Client: The target is an NlpC/P60 domain-containing protein from the Parcubacteria group.

Target sequence: MAQTVEIQLFPSYIATIKNSIGSNMFRNLYAKVDGVETDILRDGDRSCALFVSAILHQFKLLQEPHSTVAGLVRDMERSGWEKIKSPKEGAVLVWVEEEQASGERHPHAGFSVGGEEAISNSWQQKQPVVHHETYGEENGEPVRKIETIYWHPKLNG

Starting minibinder: NLYKDLNLDEAFAFAKKYGKENYGLDDIAIHKIMLVAEYLLDQGRPVTKKLLKKMVKDYYKQQ

All structures and binding outcomes here are computational predictions, and none has been measured.

The first variant makes H31P and E38H in the binder's second helix. H31 rests against target E64, while E38 hydrogen-bonds to target H66 and T68. Does the pair hurt or help binding?

Consultant: It hurts badly in the prediction, leaving no reliable pose. Proline may disrupt the helix, and histidine may fail to reproduce glutamate's hydrogen bonds. The starting design remains the incumbent, the best so far and the base for further substitutions.

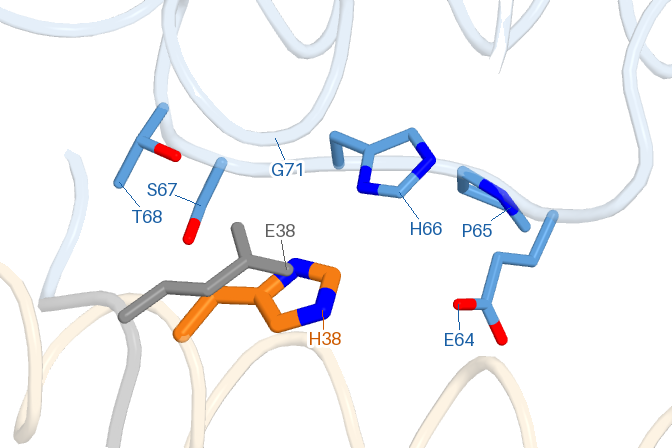
E38H near target H66 and T68, with the old side chain gray, the new one orange and target residues blue. In every panel, a dashed line is a polar contact in that particular model; a bond that most other predictions lack is treated as absent in the text.

Client: Binder I28, in helix 2, has no steady target contact, and its loop residue R45 forms a salt bridge with target D34. How would you classify I28L with R45H?

Consultant: Affinity-reducing, by prediction, with no dependable placement. Histidine is shorter than arginine and mostly uncharged, so a lost salt bridge is plausible, though I28L may contribute.

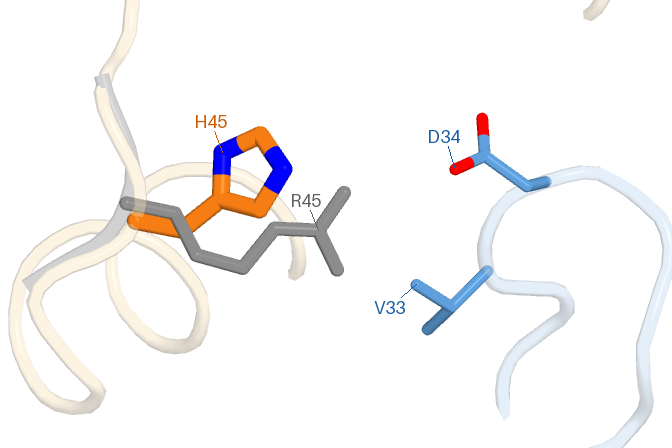
R45H beside target V33 and D34.

Client: Are D9G, L35G and L40N worth keeping? Binder D9, in helix 1, pairs with target R74 and R78. In helix 2, L35 meets target H66 and makes a backbone hydrogen bond to S67, while L40 grazes target V33.

Consultant: No, predicted binding declines steeply, and no clear pose emerges. The glycines remove a charge and a hydrophobic side chain, and may also loosen both helices.

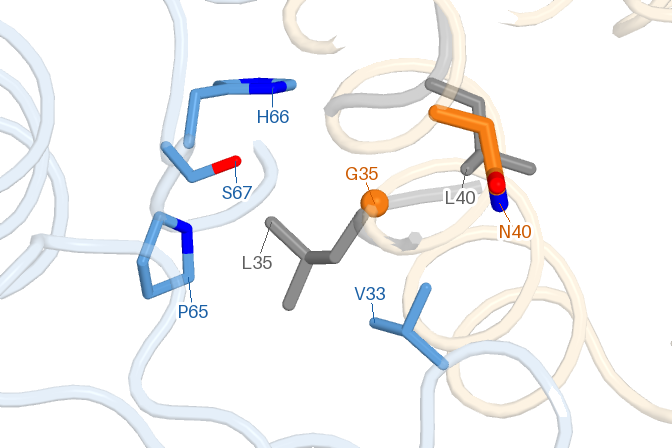
L35G and L40N overlaid on the incumbent's pose, near target V33, H66 and S67.

Client: Binder H31 leans on target E64, and V36, also in helix 2, only brushes target A31, K32 and V33. Is binding lower or higher after H31D and V36I?

Consultant: Higher, as modelled, and this becomes the incumbent. D31 lies against target P65, and I36 against target L29, A31 and I40. Binder L35 gains target L29 and L50, and F12 trades target R74 for E64, though L8 and Y39 lose some packing. Isoleucine's extra carbon probably fills the hydrophobic patch better, but the two substitutions are not tested apart.

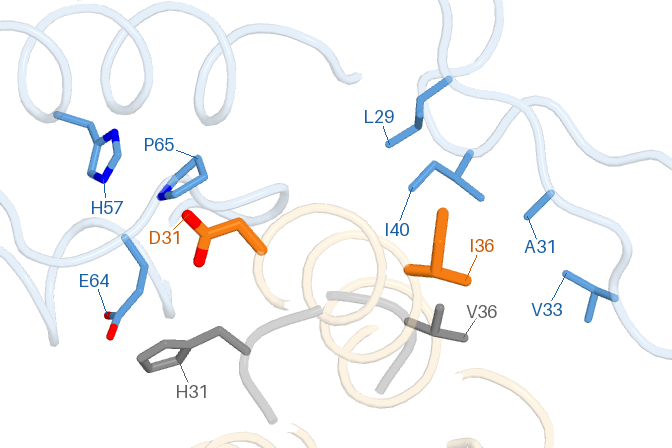
V36I and H31D with target L29, A31, I40 and P65.

Client: Do D9E and I36W help or hurt? Binder D9 still pairs with target R74 and R78, and I36 occupies that hydrophobic patch.

Consultant: They are predicted to hurt greatly, with no trustworthy pose. Tryptophan may be too bulky for the patch, and glutamate, though still negative, could misplace the charge.

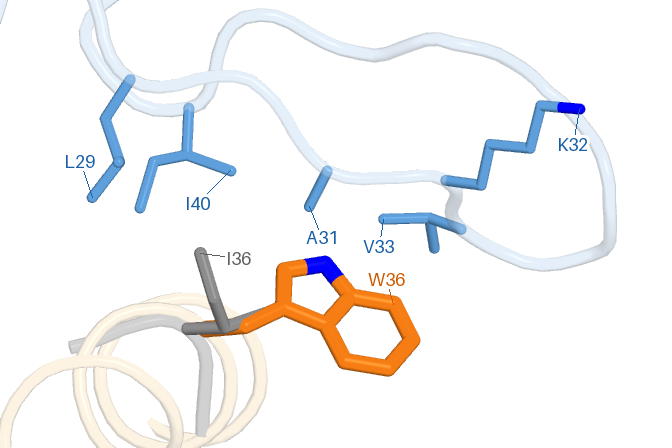
I36W overlaid on the incumbent's pose, near target L29, A31 and I40.

Client: Classify D9A with E38Q. Binder D9 holds the same arginines, and E38 hydrogen-bonds to target H66 and T68, including the T68 backbone.

Consultant: Strongly affinity-reducing in the model, and the binder's placement is uncertain. Alanine cannot form salt bridges, and glutamine swaps an accepting oxygen for a donor group, which may suit this target loop poorly. Either could explain the loss.

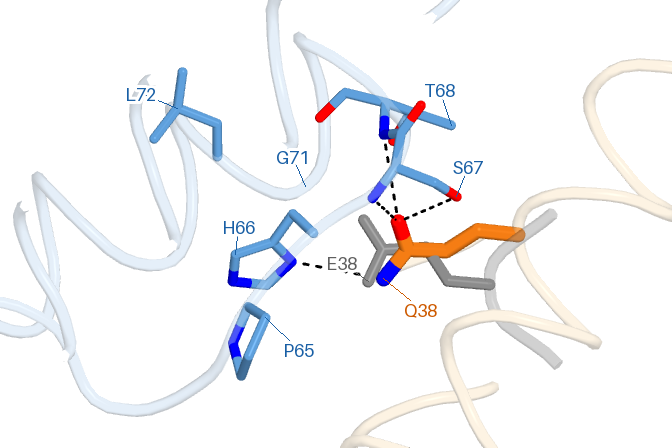
E38Q beside target H66, S67 and T68.

Client: Would D9F, Y39I and D42N be worth adopting? Besides D9's salt bridges, this involves binder Y39 and D42 in helix 2, which touch target I40 and T68 respectively.

Consultant: No, expected binding falls sharply, without a convincing pose. Losing the charge opposite the target arginines is one likely cost, but it cannot be separated from the other two changes.

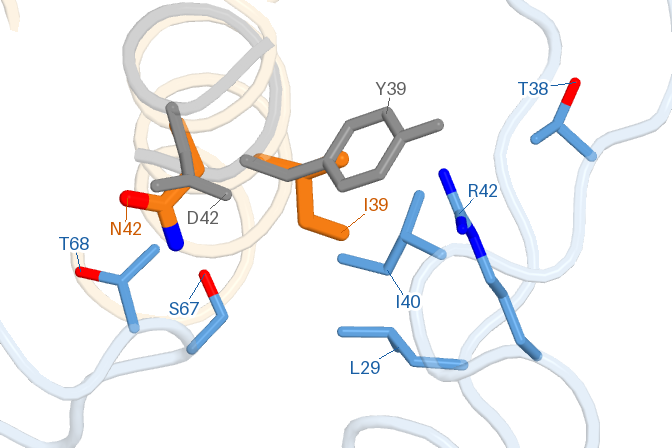
D42N and Y39I overlaid on the incumbent's pose, near target I40 and T68.

Client: In binder helix 1, L8 skims target G71 and F12 contacts target E64, while I36 sits in its patch. Is binding lower or higher with L8W, F12L and I36L?

Consultant: Lower, by prediction, and the pose shifts. W8 reaches target R74, L12 has no steady contact, and L36 merely grazes target K32 and V33. Binder D9 loses both salt bridges as E38 and D31 take over the arginines. New contacts evidently need not compensate for those they displace.

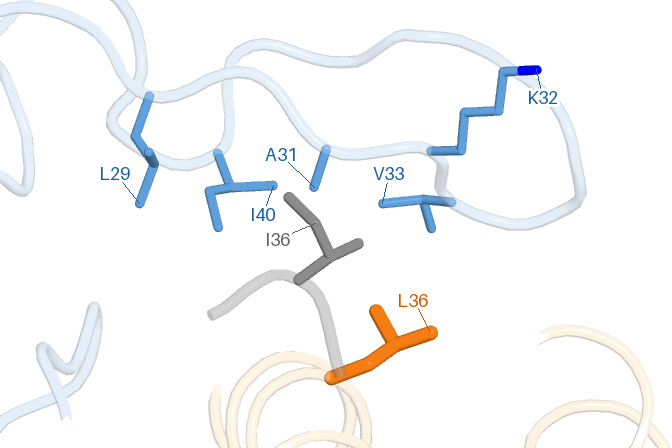
I36L among target L29, A31, K32, V33 and I40.

Client: Binder D42 touches target T68, and its helix neighbor Q43 hydrogen-bonds to target R42. Do D42Q and Q43E hurt or help?

Consultant: They hurt predicted binding severely, and no pose is well defined. Glutamate near an arginine looks attractive, so the earlier contacts do not readily explain this. Perhaps the exact position of the negative charge matters.

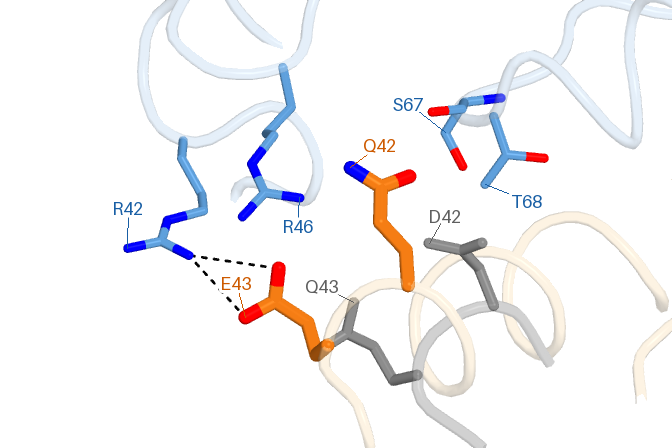
D42Q and Q43E near target R42, R46 and T68.

Client: Binder L35 now nestles among target L29, L50, P65, H66 and S67, and R45 pairs with target D34. Which class does L35H with R45H fall into?

Consultant: Affinity-reducing by a wide computed margin, with no reliable complex. A polar ring probably fits leucine's largely hydrophobic site poorly, and R45H again puts a salt bridge at risk.

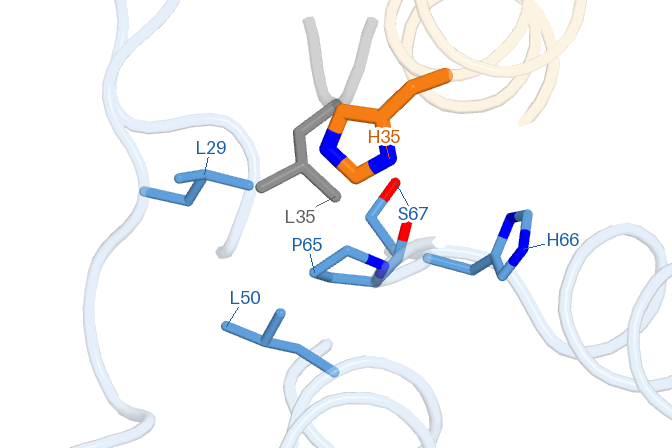
L35H among target L29, L50, P65, H66 and S67.

Client: Are F12R, D31F and I36W worth keeping? Binder F12 touches target E64, D31 touches target P65, and I36 meets target L29, A31 and I40.

Consultant: No, modelled binding drops a long way, and the pose is unresolved. Both variants containing W36 fare badly, which suggests crowding, although neither isolates it.

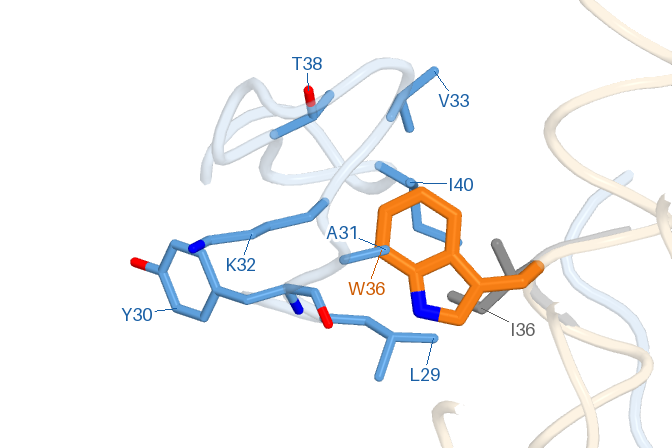
I36W overlaid on the incumbent's pose, near target L29, A31, V33 and I40.

Client: Take binder F12 and D31 again, against target E64 and P65. Is binding lower or higher after F12K and D31N?

Consultant: Neither; it is predicted to be essentially the same, so the incumbent stays. K12 forms a salt bridge with target E64, and N31 hydrogen-bonds to the target P65 backbone. However, binder L35 loses target L50, and I36 loses target L29 and I40. The polar gains may be offset by poorer hydrophobic packing.

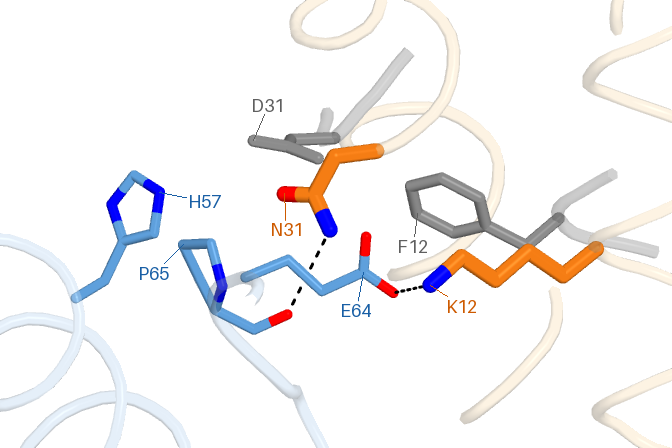
D31N and F12K with target H57, E64 and P65.

Client: Binder A15, in helix 1, has no steady target contact, D31 touches target P65, and R45 pairs with target D34. Do A15I, D31R and R45K hurt or help?

Consultant: They help, in the prediction, and all three enter the incumbent. R31 lies against target H57 and P65 and forms a salt bridge with E64. K45 keeps target D34 and adds V33, while I15 still has no steady partner. Binder M34 gains target E64 and E38 gains target S67, though I36 loses target I40 and Q43 its hydrogen bond. A positive charge near E64 plausibly contributes, but the credit belongs to the set.

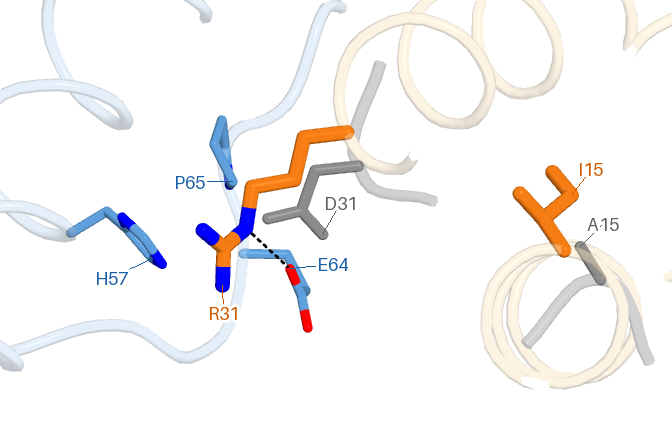
D31R and A15I with target H57, E64 and P65.

Client: Classify F12K, I36V and D42E together. Binder F12 now contacts target E64 and H66, I36 contacts target A31, and D42 contacts target T68.

Consultant: Heavily affinity-reducing, as computed, with no credible pose. K12 is tolerated in an earlier variant, so suspicion leans toward the smaller V36 or longer E42, although lysine could behave differently with R31 present.

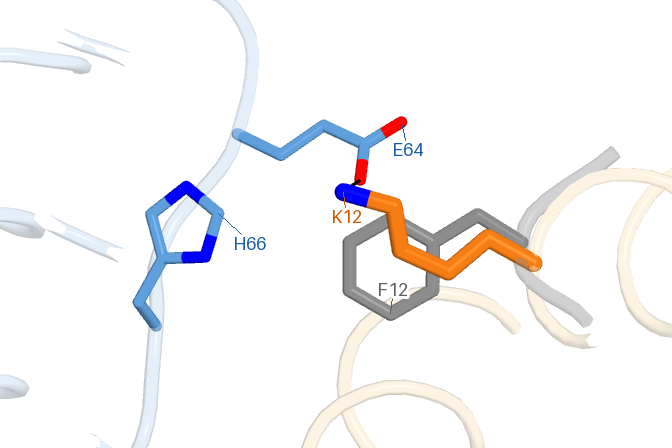
F12K beside target E64 and H66.

Client: Binder K16, in helix 1, forms a salt bridge with target E64, and L35 lies between target L29, L50 and the loop around H66. Would you keep K16L with L35F?

Consultant: No, predicted binding declines greatly, and the binder finds no definite position. Leucine removes the salt bridge, and phenylalanine may be too large for the L35 site despite being hydrophobic.

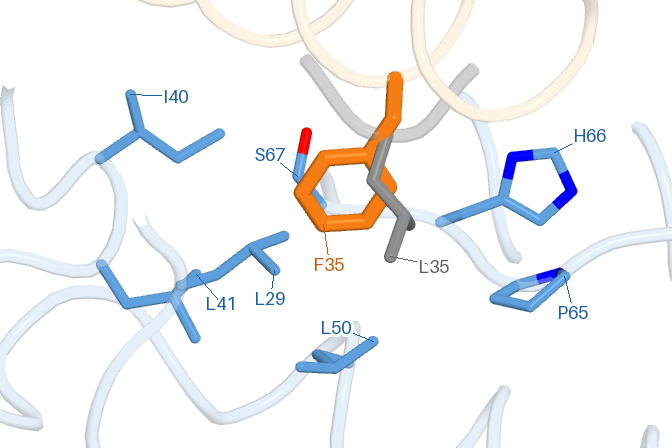
L35F among target L29, L50, P65 and H66.

Client: Binder E38 hydrogen-bonds to target H66 and T68 and to the backbone of S67 and T68, while K45 meets target V33 and D34. Is binding lower or higher after E38L and K45I?

Consultant: Much lower in the model, with no dependable pose. Neither new side chain can form hydrogen bonds or salt bridges, which probably leaves polar target groups without partners.

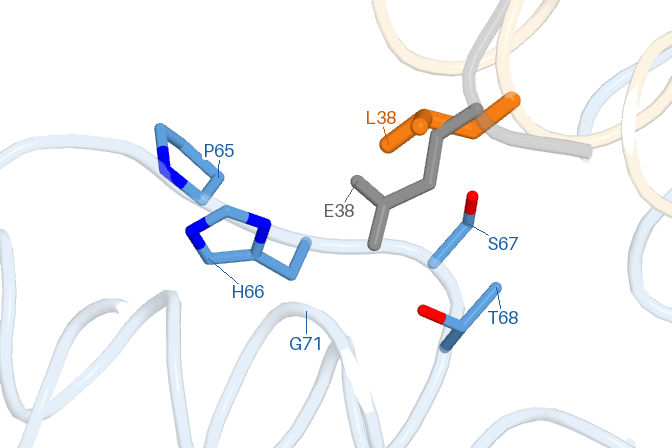
E38L overlaid on the incumbent's pose, near target H66, S67 and T68.

Client: Do F12K and E38G help or hurt? Binder F12 rests on target E64 and H66, and E38 holds that same hydrogen-bond network.

Consultant: They are expected to hurt considerably, and the pose is uncertain. Glycine removes the carboxylate and may destabilize the helix. Every variant replacing E38 fares badly, though each also carries another substitution.

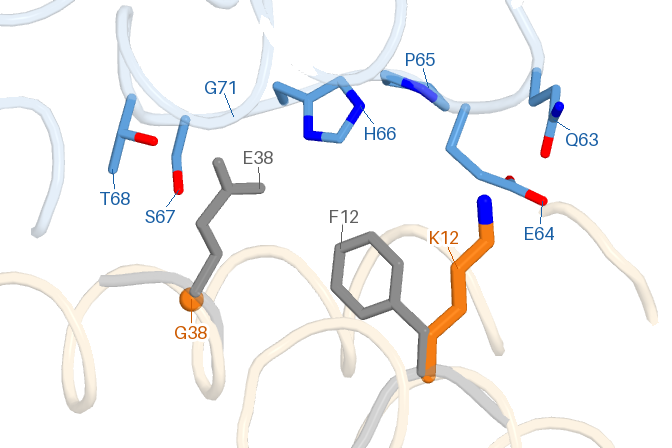
E38G and F12K overlaid on the incumbent's pose, near target E64, H66 and T68.

Client: In binder helix 2, K32 lightly touches target L29, and L40 sits against target V33. How do you classify K32R with L40F?

Consultant: Strongly affinity-reducing, by prediction, with no clear pose. These modest contacts hardly explain so large a loss, though the bulkier side chains might disturb how the helix sits.

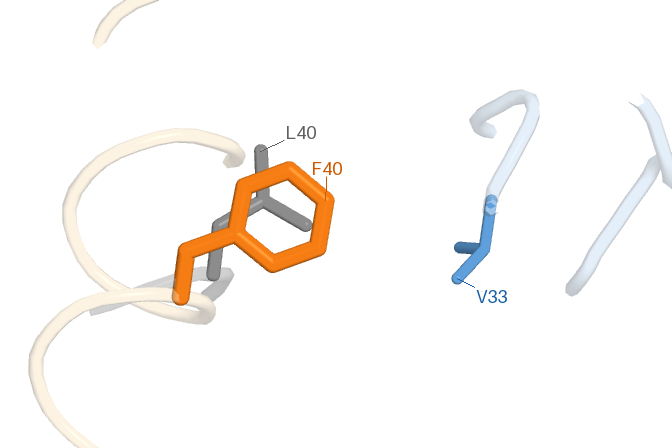
L40F beside target V33.

Client: Binder I28 still lacks a steady contact, while R31 touches target H57 and P65 and pairs with E64. Are I28T and R31H worth adopting?

Consultant: Yes, predicted binding improves, making this the incumbent. T28 has no steady partner, H31 retains only target P65, and binder Y39 gains target T38. The contacts do not really explain the improvement, but they suggest that the salt bridge from position 31 is dispensable.

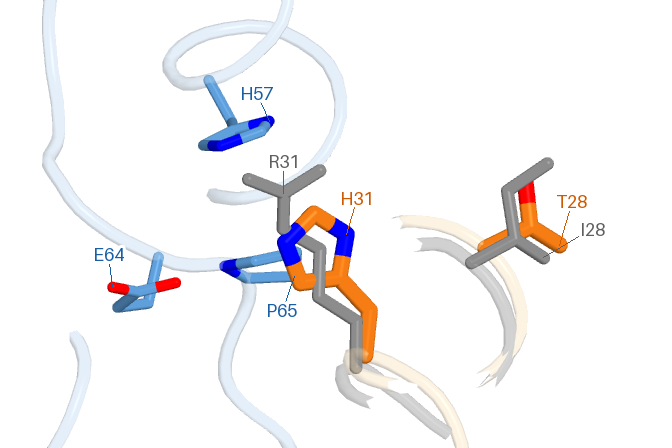
R31H and I28T with target H57, E64 and P65.

Client: Which design is best overall?

Consultant: That incumbent, which has a confidently modelled interface and far better predicted binding than the start. It carries A15I, I28T, V36I and R45K, with position 31 back at histidine.

Final sequence: NLYKDLNLDEAFAFIKKYGKENYGLDDTAIHKIMLIAEYLLDQGKPVTKKLLKKMVKDYYKQQ

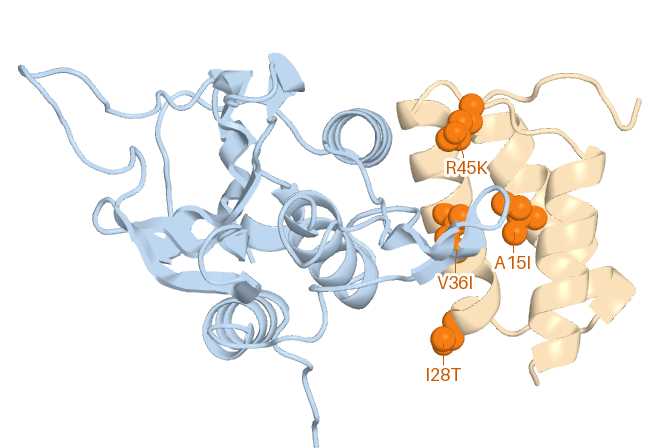
The final complex, with the target pale blue, the binder pale orange and side chains that differ from the start as orange spheres.

Client: What does this target want from a binder?

Consultant: The predictions favor a helix that combines closely fitted hydrophobic packing with a polar grip on the target loop around H66. On the binder, that means leucine at 35 against target L29, L50 and that loop, isoleucine at 36 against target L29 and A31, and glutamate at 38 bonding to target H66, S67 and T68.

Around that core, they favor aspartate at 9 facing target R74 and R78, with binder F12, K16 and M34 around target E64. Binder Y39 covers target T38 and I40, L40 and K45 meet target V33, and D42 rests on target T68. Position 31 accepts several polar side chains.

They disfavor variants with aromatic rings at 35, 36 or 40, replacements for the acids at 9, 38 or 42, or glycine or proline within the helices. Since the substitutions always come in groups, each preference for a single position remains an inference.